Interviewer: The starting design is a 78-residue minibinder: QQQQQQELSSSARNEAILALIDSMMDAVQKALREVRRRRRQRQQQGQQQGQQQEEEEEQAIIRLYLLLQQLKEEARQQ

Its target is a phage head closure protein from Priestia, or possibly one domain of it: MLYRDIAYLITTEIQKISGVQKLVSTGKQMVFVNKKDIGTQEFYLASQSGIKLELMLNMHTLDYNSQEYLEFNSKTYKIIRTYDKGEQIELKCQAYGGKF

Folding the sequences together gives this model.
Amino acid sequence: MLYRDIAYLITTEIQKISGVQKLVSTGKQMVFVNKKDIGTQEFYLASQSGIKLELMLNMHTLDYNSQEYLEFNSKTYKIIRTYDKGEQIELKCQAYGGKF
Amino acid sequence: QQQQQQELSSSARNEAILALIDSMMDAVQKALREVRRRRRQRQQQGQQQGQQQEEEEEQAIIRLYLLLQQLKEEARQQ
Repeated sequence: MLYRDIAYLITTEIQKISGVQKLVSTGKQMVFVNKKDIGTQEFYLASQSGIKLELMLNMHTLDYNSQEYLEFNSKTYKIIRTYDKGEQIELKCQAYGGKF
Repeated sequence: QQQQQQELSSSARNEAILALIDSMMDAVQKALREVRRRRRQRQQQGQQQGQQQEEEEEQAIIRLYLLLQQLKEEARQQ
């Protein structure tokens, strides 16, 4: 399977800095992805959970290691659900406005 | 007449260049996937020899892919 785009999977951890817990990026890994259109059913199902689904990506399952955030087209997203299809995994993403 | 043939030949050459870049990017993508597969397999087997060399190899392939991507974008703007 050939992928047409790239994304950066972001590894994070929570660190206590000056008594405050902060989400910190500890690394990025480039992965090959294909962007998928968000179907009406998928958008509706996410909306029922209070989630605005804004990005769906496919990537090779073996390259995914349970990261919770990614960067695609210079925007940061939170990976809110995954769907393992065997060789490929779908990443369902919401825009993330926080900071690392 | 001759101008028309030269313009058509130049357009065909540009399309061939873009197709070649795509073919190289496809090959580089497959190579990176294979390198990562082998590194995962060695890591699962507990082998740690050559980890620095494997990391350098992977990063070199990533840099090549990004360069080809940039070259493709520049070629499309001509």

How does the binder sit?

Designer: The structures and outcomes here are all computational predictions, judged at the interface rather than measured. The binder's first helix runs from the target's N-terminal loop, across strand residues Met30, Phe32 and His60, to helical Leu62 and Asp63. From the second helix, binder Ile62 rests on target Met30, and binder Tyr65 on target Ile6 and Phe32. This design is our initial reference, and each step alters whichever design is best so far.

Interviewer: Binder Arg40, in the first helix, touches target Leu62, hydrogen-bonds to its backbone and forms a salt bridge with Asp63. What's the predicted outcome of p.Arg40Ser?

Designer: A reduction in binding. The variant can't be placed reliably on the target, so its contacts are unknown. Serine is short and uncharged, and probably can't span the gap that arginine bridges.

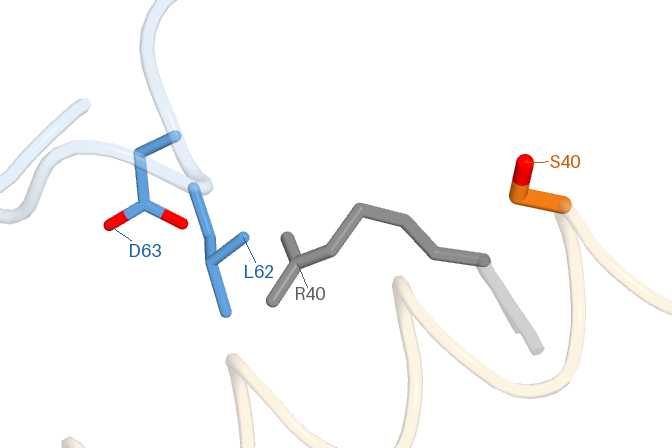
Close-up of p.Arg40Ser beside target Leu62 and Asp63, with the old side chain gray, the new one orange and target residues blue. The close-ups each come from a single predicted structure, whose polar contacts are dashed; a bond that most other predictions lack is treated as absent in the text.

Interviewer: Binder Gln29, also in the first helix, hydrogen-bonds to the backbone of target Tyr3 and lies against Tyr3 and Phe32. True or false: p.Gln29Tyr would boost predicted affinity.

Designer: False; it drops sharply, and no dependable binding arrangement emerges. A bulky, rigid ring seems unlikely to reproduce the hydrogen bond that glutamine's slim amide makes between those aromatic residues.

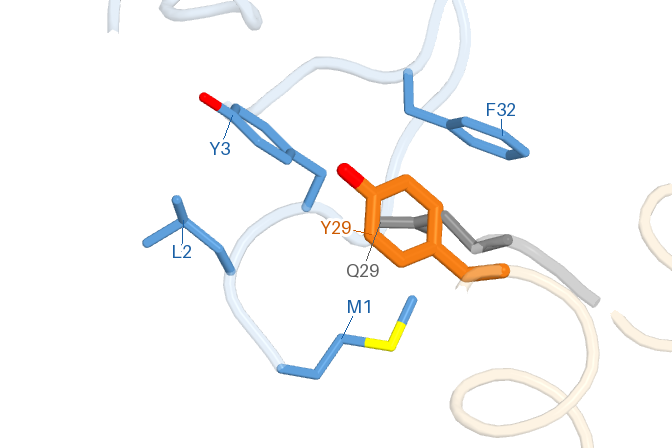
The p.Gln29Tyr replacement, with target Met1, Leu2, Tyr3 and Phe32.

Interviewer: One turn along, binder Leu32 rests against target Phe32. Would p.Leu32Arg be expected to bind better or worse than the reference?

Designer: Worse, in the prediction, and its position on the target is uncertain. Putting a charge into a greasy contact may cost more than it returns.

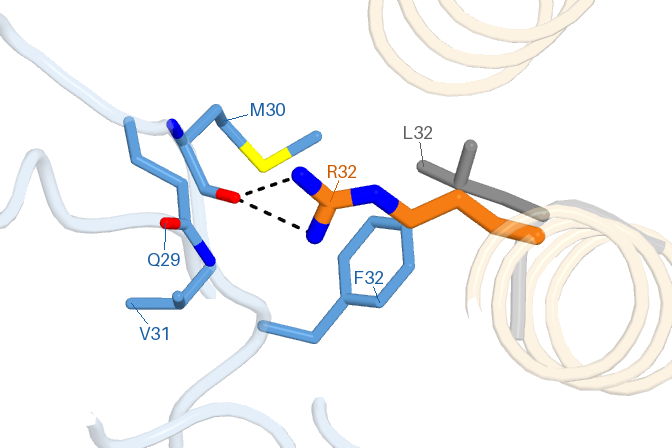
The p.Leu32Arg replacement, with target Gln29, Met30, Val31 and Phe32.

Interviewer: Next door, binder Arg33 leans on target His60. Does p.Arg33Lys improve modelled binding?

Designer: No, it makes it far worse, with no trustworthy placement. Lysine keeps the positive charge, so charge alone appears insufficient. Arginine's flat guanidinium group may offer a surface that lysine's small amine lacks.

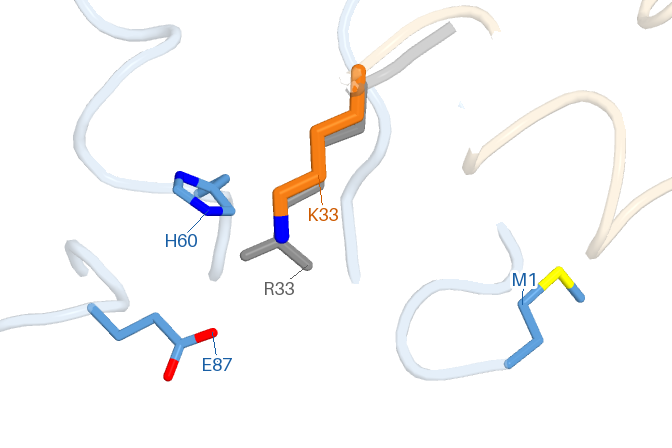
The p.Arg33Lys replacement, with target Met1, His60 and Glu87.

Interviewer: Back to binder Leu32 and its contact with target Phe32. What's the computed outcome of p.Leu32Phe?

Designer: A reduction. The ring reaches target Met30 as well as Phe32, and binder Tyr65 and Gln69 gain hydrogen bonds to the backbones of target Tyr3 and Arg4. But binder Asp26 leaves target Leu2, and binder Lys72 comes near the similarly charged target Arg4. The larger side chain may shift the binder unfavorably despite adding contacts.

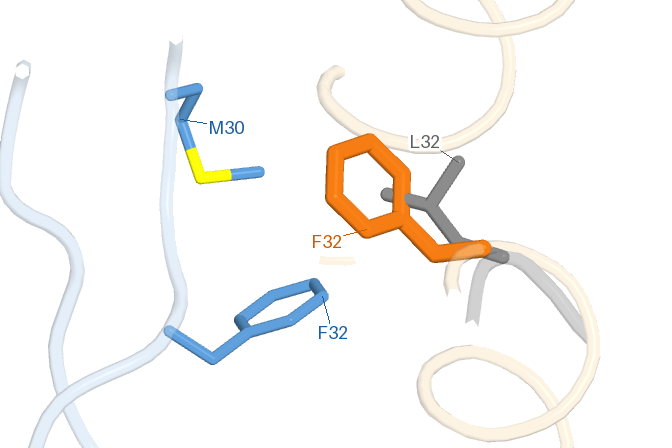
The p.Leu32Phe replacement, with target Met30 and Phe32.

Interviewer: Binder Arg40 engages target Leu62 and Asp63. True or false: p.Arg40Gly would raise predicted affinity.

Designer: False; it goes down, and the docking is unreliable. Glycine has no side chain to offer either residue, and it may also loosen the helix.

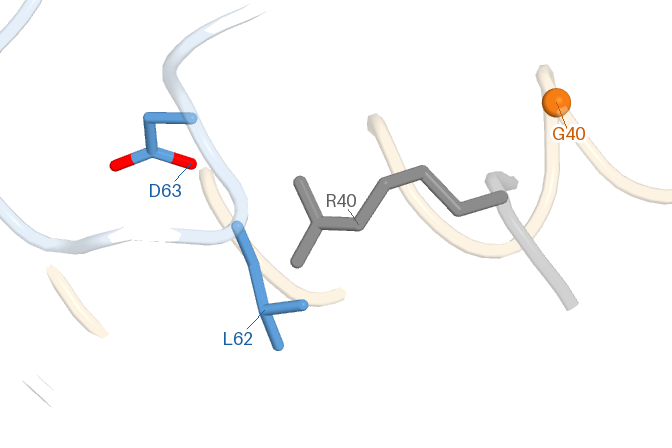
The p.Arg40Gly replacement, with target Leu62 and Asp63.

Interviewer: With the same arginine and the same partners, would p.Arg40Tyr be expected to bind better or worse?

Designer: Worse than the reference, again without a convincing modelled complex. Tyrosine supplies bulk and a hydrogen-bond donor, but no charge. Together with serine and glycine, it suggests that this spot favors a long, positive side chain facing target Asp63.

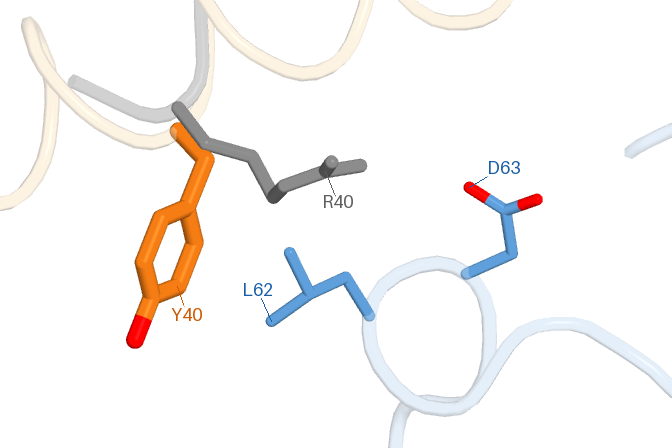
The p.Arg40Tyr replacement, with target Leu62 and Asp63.

Interviewer: Earlier in the first helix, binder Asp26 touches target Leu2. Does p.Asp26Met improve predicted binding?

Designer: No, it's roughly neutral. Methionine touches both target Met1 and Leu2. Binder Asp22 also meets Leu2, while binder Arg33 takes over from Arg40 in nestling against target Leu62. Extra nonpolar contact at the target's N-terminus apparently brings little net benefit.

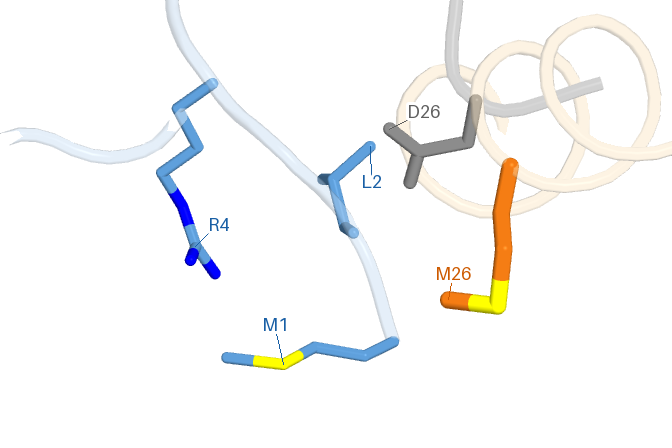
The p.Asp26Met replacement, with target Met1, Leu2 and Arg4.

Interviewer: In the second helix, binder Tyr65 covers target Ile6 and Phe32. What's the modelled outcome of p.Tyr65Phe?

Designer: No meaningful shift, so tyrosine stays. Phenylalanine keeps both contacts, suggesting that the hydroxyl is dispensable. Elsewhere, binder Leu66 reaches target Ile6, binder Gln69 hydrogen-bonds to the target's Arg4 backbone, and binder Asp22 replaces Asp26 against target Leu2.

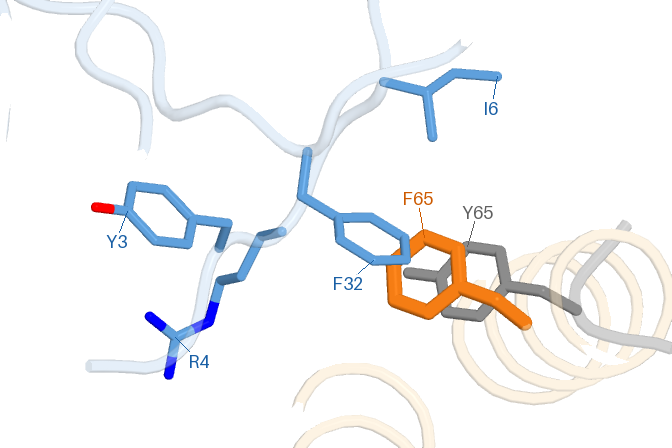
The p.Tyr65Phe replacement, with target Tyr3, Arg4, Ile6 and Phe32.

Interviewer: Return to binder Gln29, bonded to the backbone of target Tyr3 and touching Phe32. True or false: p.Gln29Asn would strengthen predicted binding.

Designer: False; it falls steeply, and the prediction doesn't settle on a credible complex. Asparagine retains the amide but is one carbon shorter, which may leave the target's backbone out of reach.

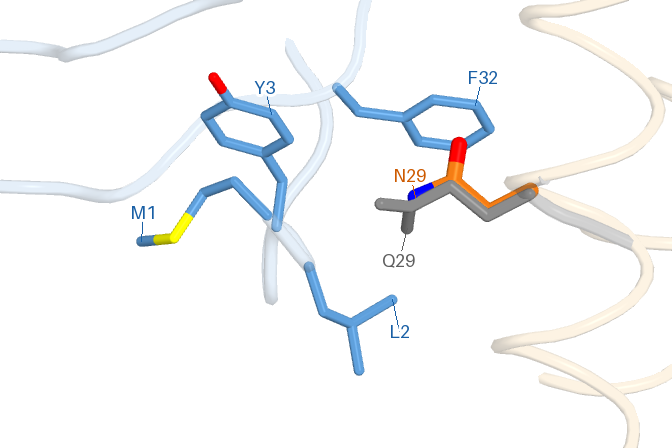
The p.Gln29Asn variant overlaid on the earlier design's pose, with target Met1, Leu2, Tyr3 and Phe32.

Interviewer: For that same glutamine, between target Tyr3 and Phe32, would p.Gln29Met be expected to bind better or worse?

Designer: Far worse than the reference, with the modelled placement again in doubt. Methionine has similar reach but no amide. Taken with tyrosine and asparagine, this implies that the site needs both glutamine's length and its hydrogen-bonding tip.

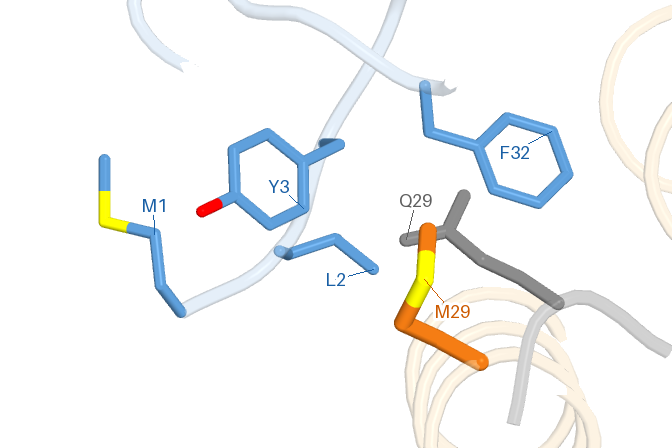
The p.Gln29Met replacement, with target Met1, Leu2, Tyr3 and Phe32.

Interviewer: Binder Asp26 still sits against target Leu2. Does p.Asp26Glu improve computed binding?

Designer: Yes, by a large margin, and this variant becomes the reference. Glutamate touches target Met1 and Leu2 and hydrogen-bonds to the Met1 backbone. Binder Asp22 gains contact with target Leu2, binder Arg33 replaces Arg40 against target Leu62, and binder Lys72 approaches the positive target Arg4. Methionine produces much the same nonpolar contacts without the gain, so the likely difference is a carboxylate held far enough out to reach the backbone.

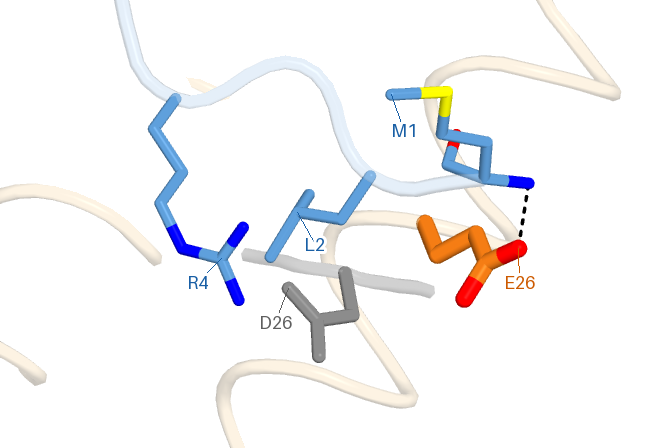
The p.Asp26Glu replacement, with target Met1, Leu2 and Arg4.

Interviewer: In this new reference, binder Tyr65 still spans target Ile6 and Phe32. What's the predicted outcome of p.Tyr65Leu?

Designer: A reduction. Leucine keeps target Phe32 but loses Ile6. Since phenylalanine is tolerated, it probably takes the breadth of an aromatic ring to cover both.

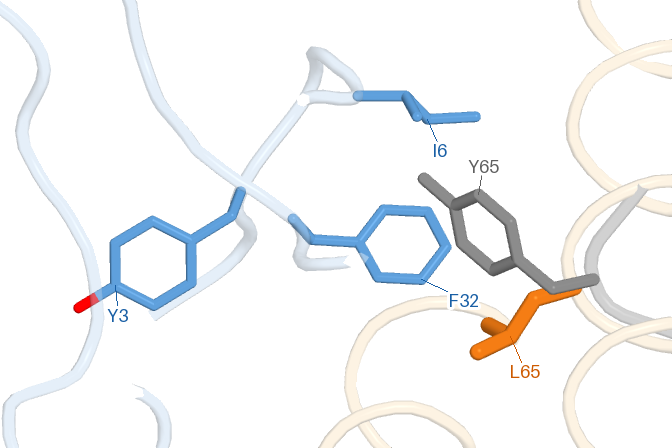
The p.Tyr65Leu replacement, with target Tyr3, Ile6 and Phe32.

Interviewer: Binder Glu26 touches target Met1 and Leu2 and bonds to the Met1 backbone. True or false: p.Glu26Leu would boost modelled affinity.

Designer: False; it drops greatly. Leucine retains only the contact with target Leu2, losing Met1 and the hydrogen bond. That fits the idea that this position rewards reach combined with a polar tip, since aspartate, methionine and leucine each lack at least one.

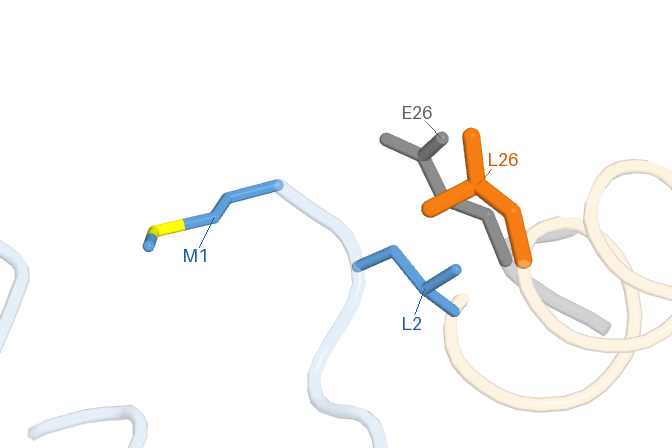
The p.Glu26Leu replacement, with target Met1 and Leu2.

Interviewer: Binder Arg33 now touches target His60 and Leu62 and forms a salt bridge with Asp63. Would p.Arg33Phe be expected to bind better or worse?

Designer: Better than the reference in the prediction, so it carries forward alongside Glu26. The ring settles among target Tyr3, Phe32 and His60. Binder Arg36 and Arg40 pick up salt bridges to target Asp63, and Arg40 regains target Leu62. Meanwhile, binder Asp22 and Glu26 lose target Leu2, and binder Arg36 loses a contact with target Gln29. A flat side chain seems to suit this aromatic cluster, which would also explain why arginine outdoes lysine.

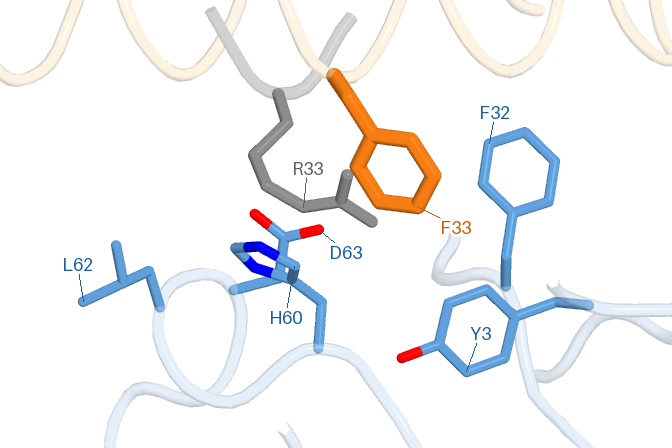
The p.Arg33Phe replacement, with target Tyr3, Phe32, His60, Leu62 and Asp63.

Interviewer: Binder Gln4, near the beginning of the first helix, makes no lasting contact with the target. Does p.Gln4Arg improve predicted binding?

Designer: No, it's roughly neutral, and it isn't kept. Arginine finds no consistent partner either, presumably because the position is too far from the interface.

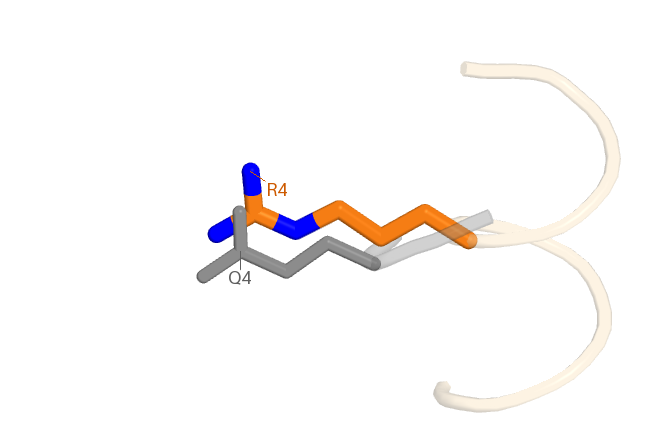
The p.Gln4Arg replacement, with no target residue close enough to be drawn.

Interviewer: Which design comes out best overall?

Designer: The one carrying p.Asp26Glu + p.Arg33Phe, predicted to bind far better than the start, with a confidently modelled interface: QQQQQQELSSSARNEAILALIDSMMEAVQKALFEVRRRRRQRQQQGQQQGQQQEEEEEQAIIRLYLLLQQLKEEARQQ

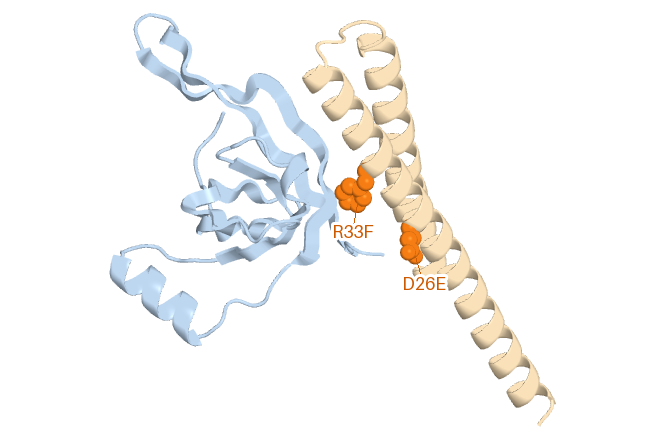
The whole final complex, with the target pale blue, the binder pale orange and the side chains that differ from the start as orange spheres.

Interviewer: What does this target want from a binder?

Designer: The predictions favor a nonpolar center around target Phe32, with well-placed polar groups beside it. On the binder, that means leucine at 32, phenylalanine at 33 among the target's aromatic residues, and tyrosine or phenylalanine at 65 to cover target Ile6 too. Binder Gln29 appears especially demanding, with its amide reaching the backbone of target Tyr3.

At one end, glutamate is favored at binder position 26, beside target Met1. Its backbone hydrogen bond isn't evident in the final complex, so that explanation stays tentative. At the other end, binder Arg36 and Arg40 pair with target Asp63, and Arg36 also bonds to the backbone of target Met30. Binder Met25 and Ile62 touch target Met1 and Met30 respectively, though neither they nor Arg36 are varied here.

The predictions argue against shortening Gln29 or removing its amide, putting arginine or phenylalanine at 32, using lysine at 33 or leucine at 26 or 65, and giving up the long, positive side chain at 40.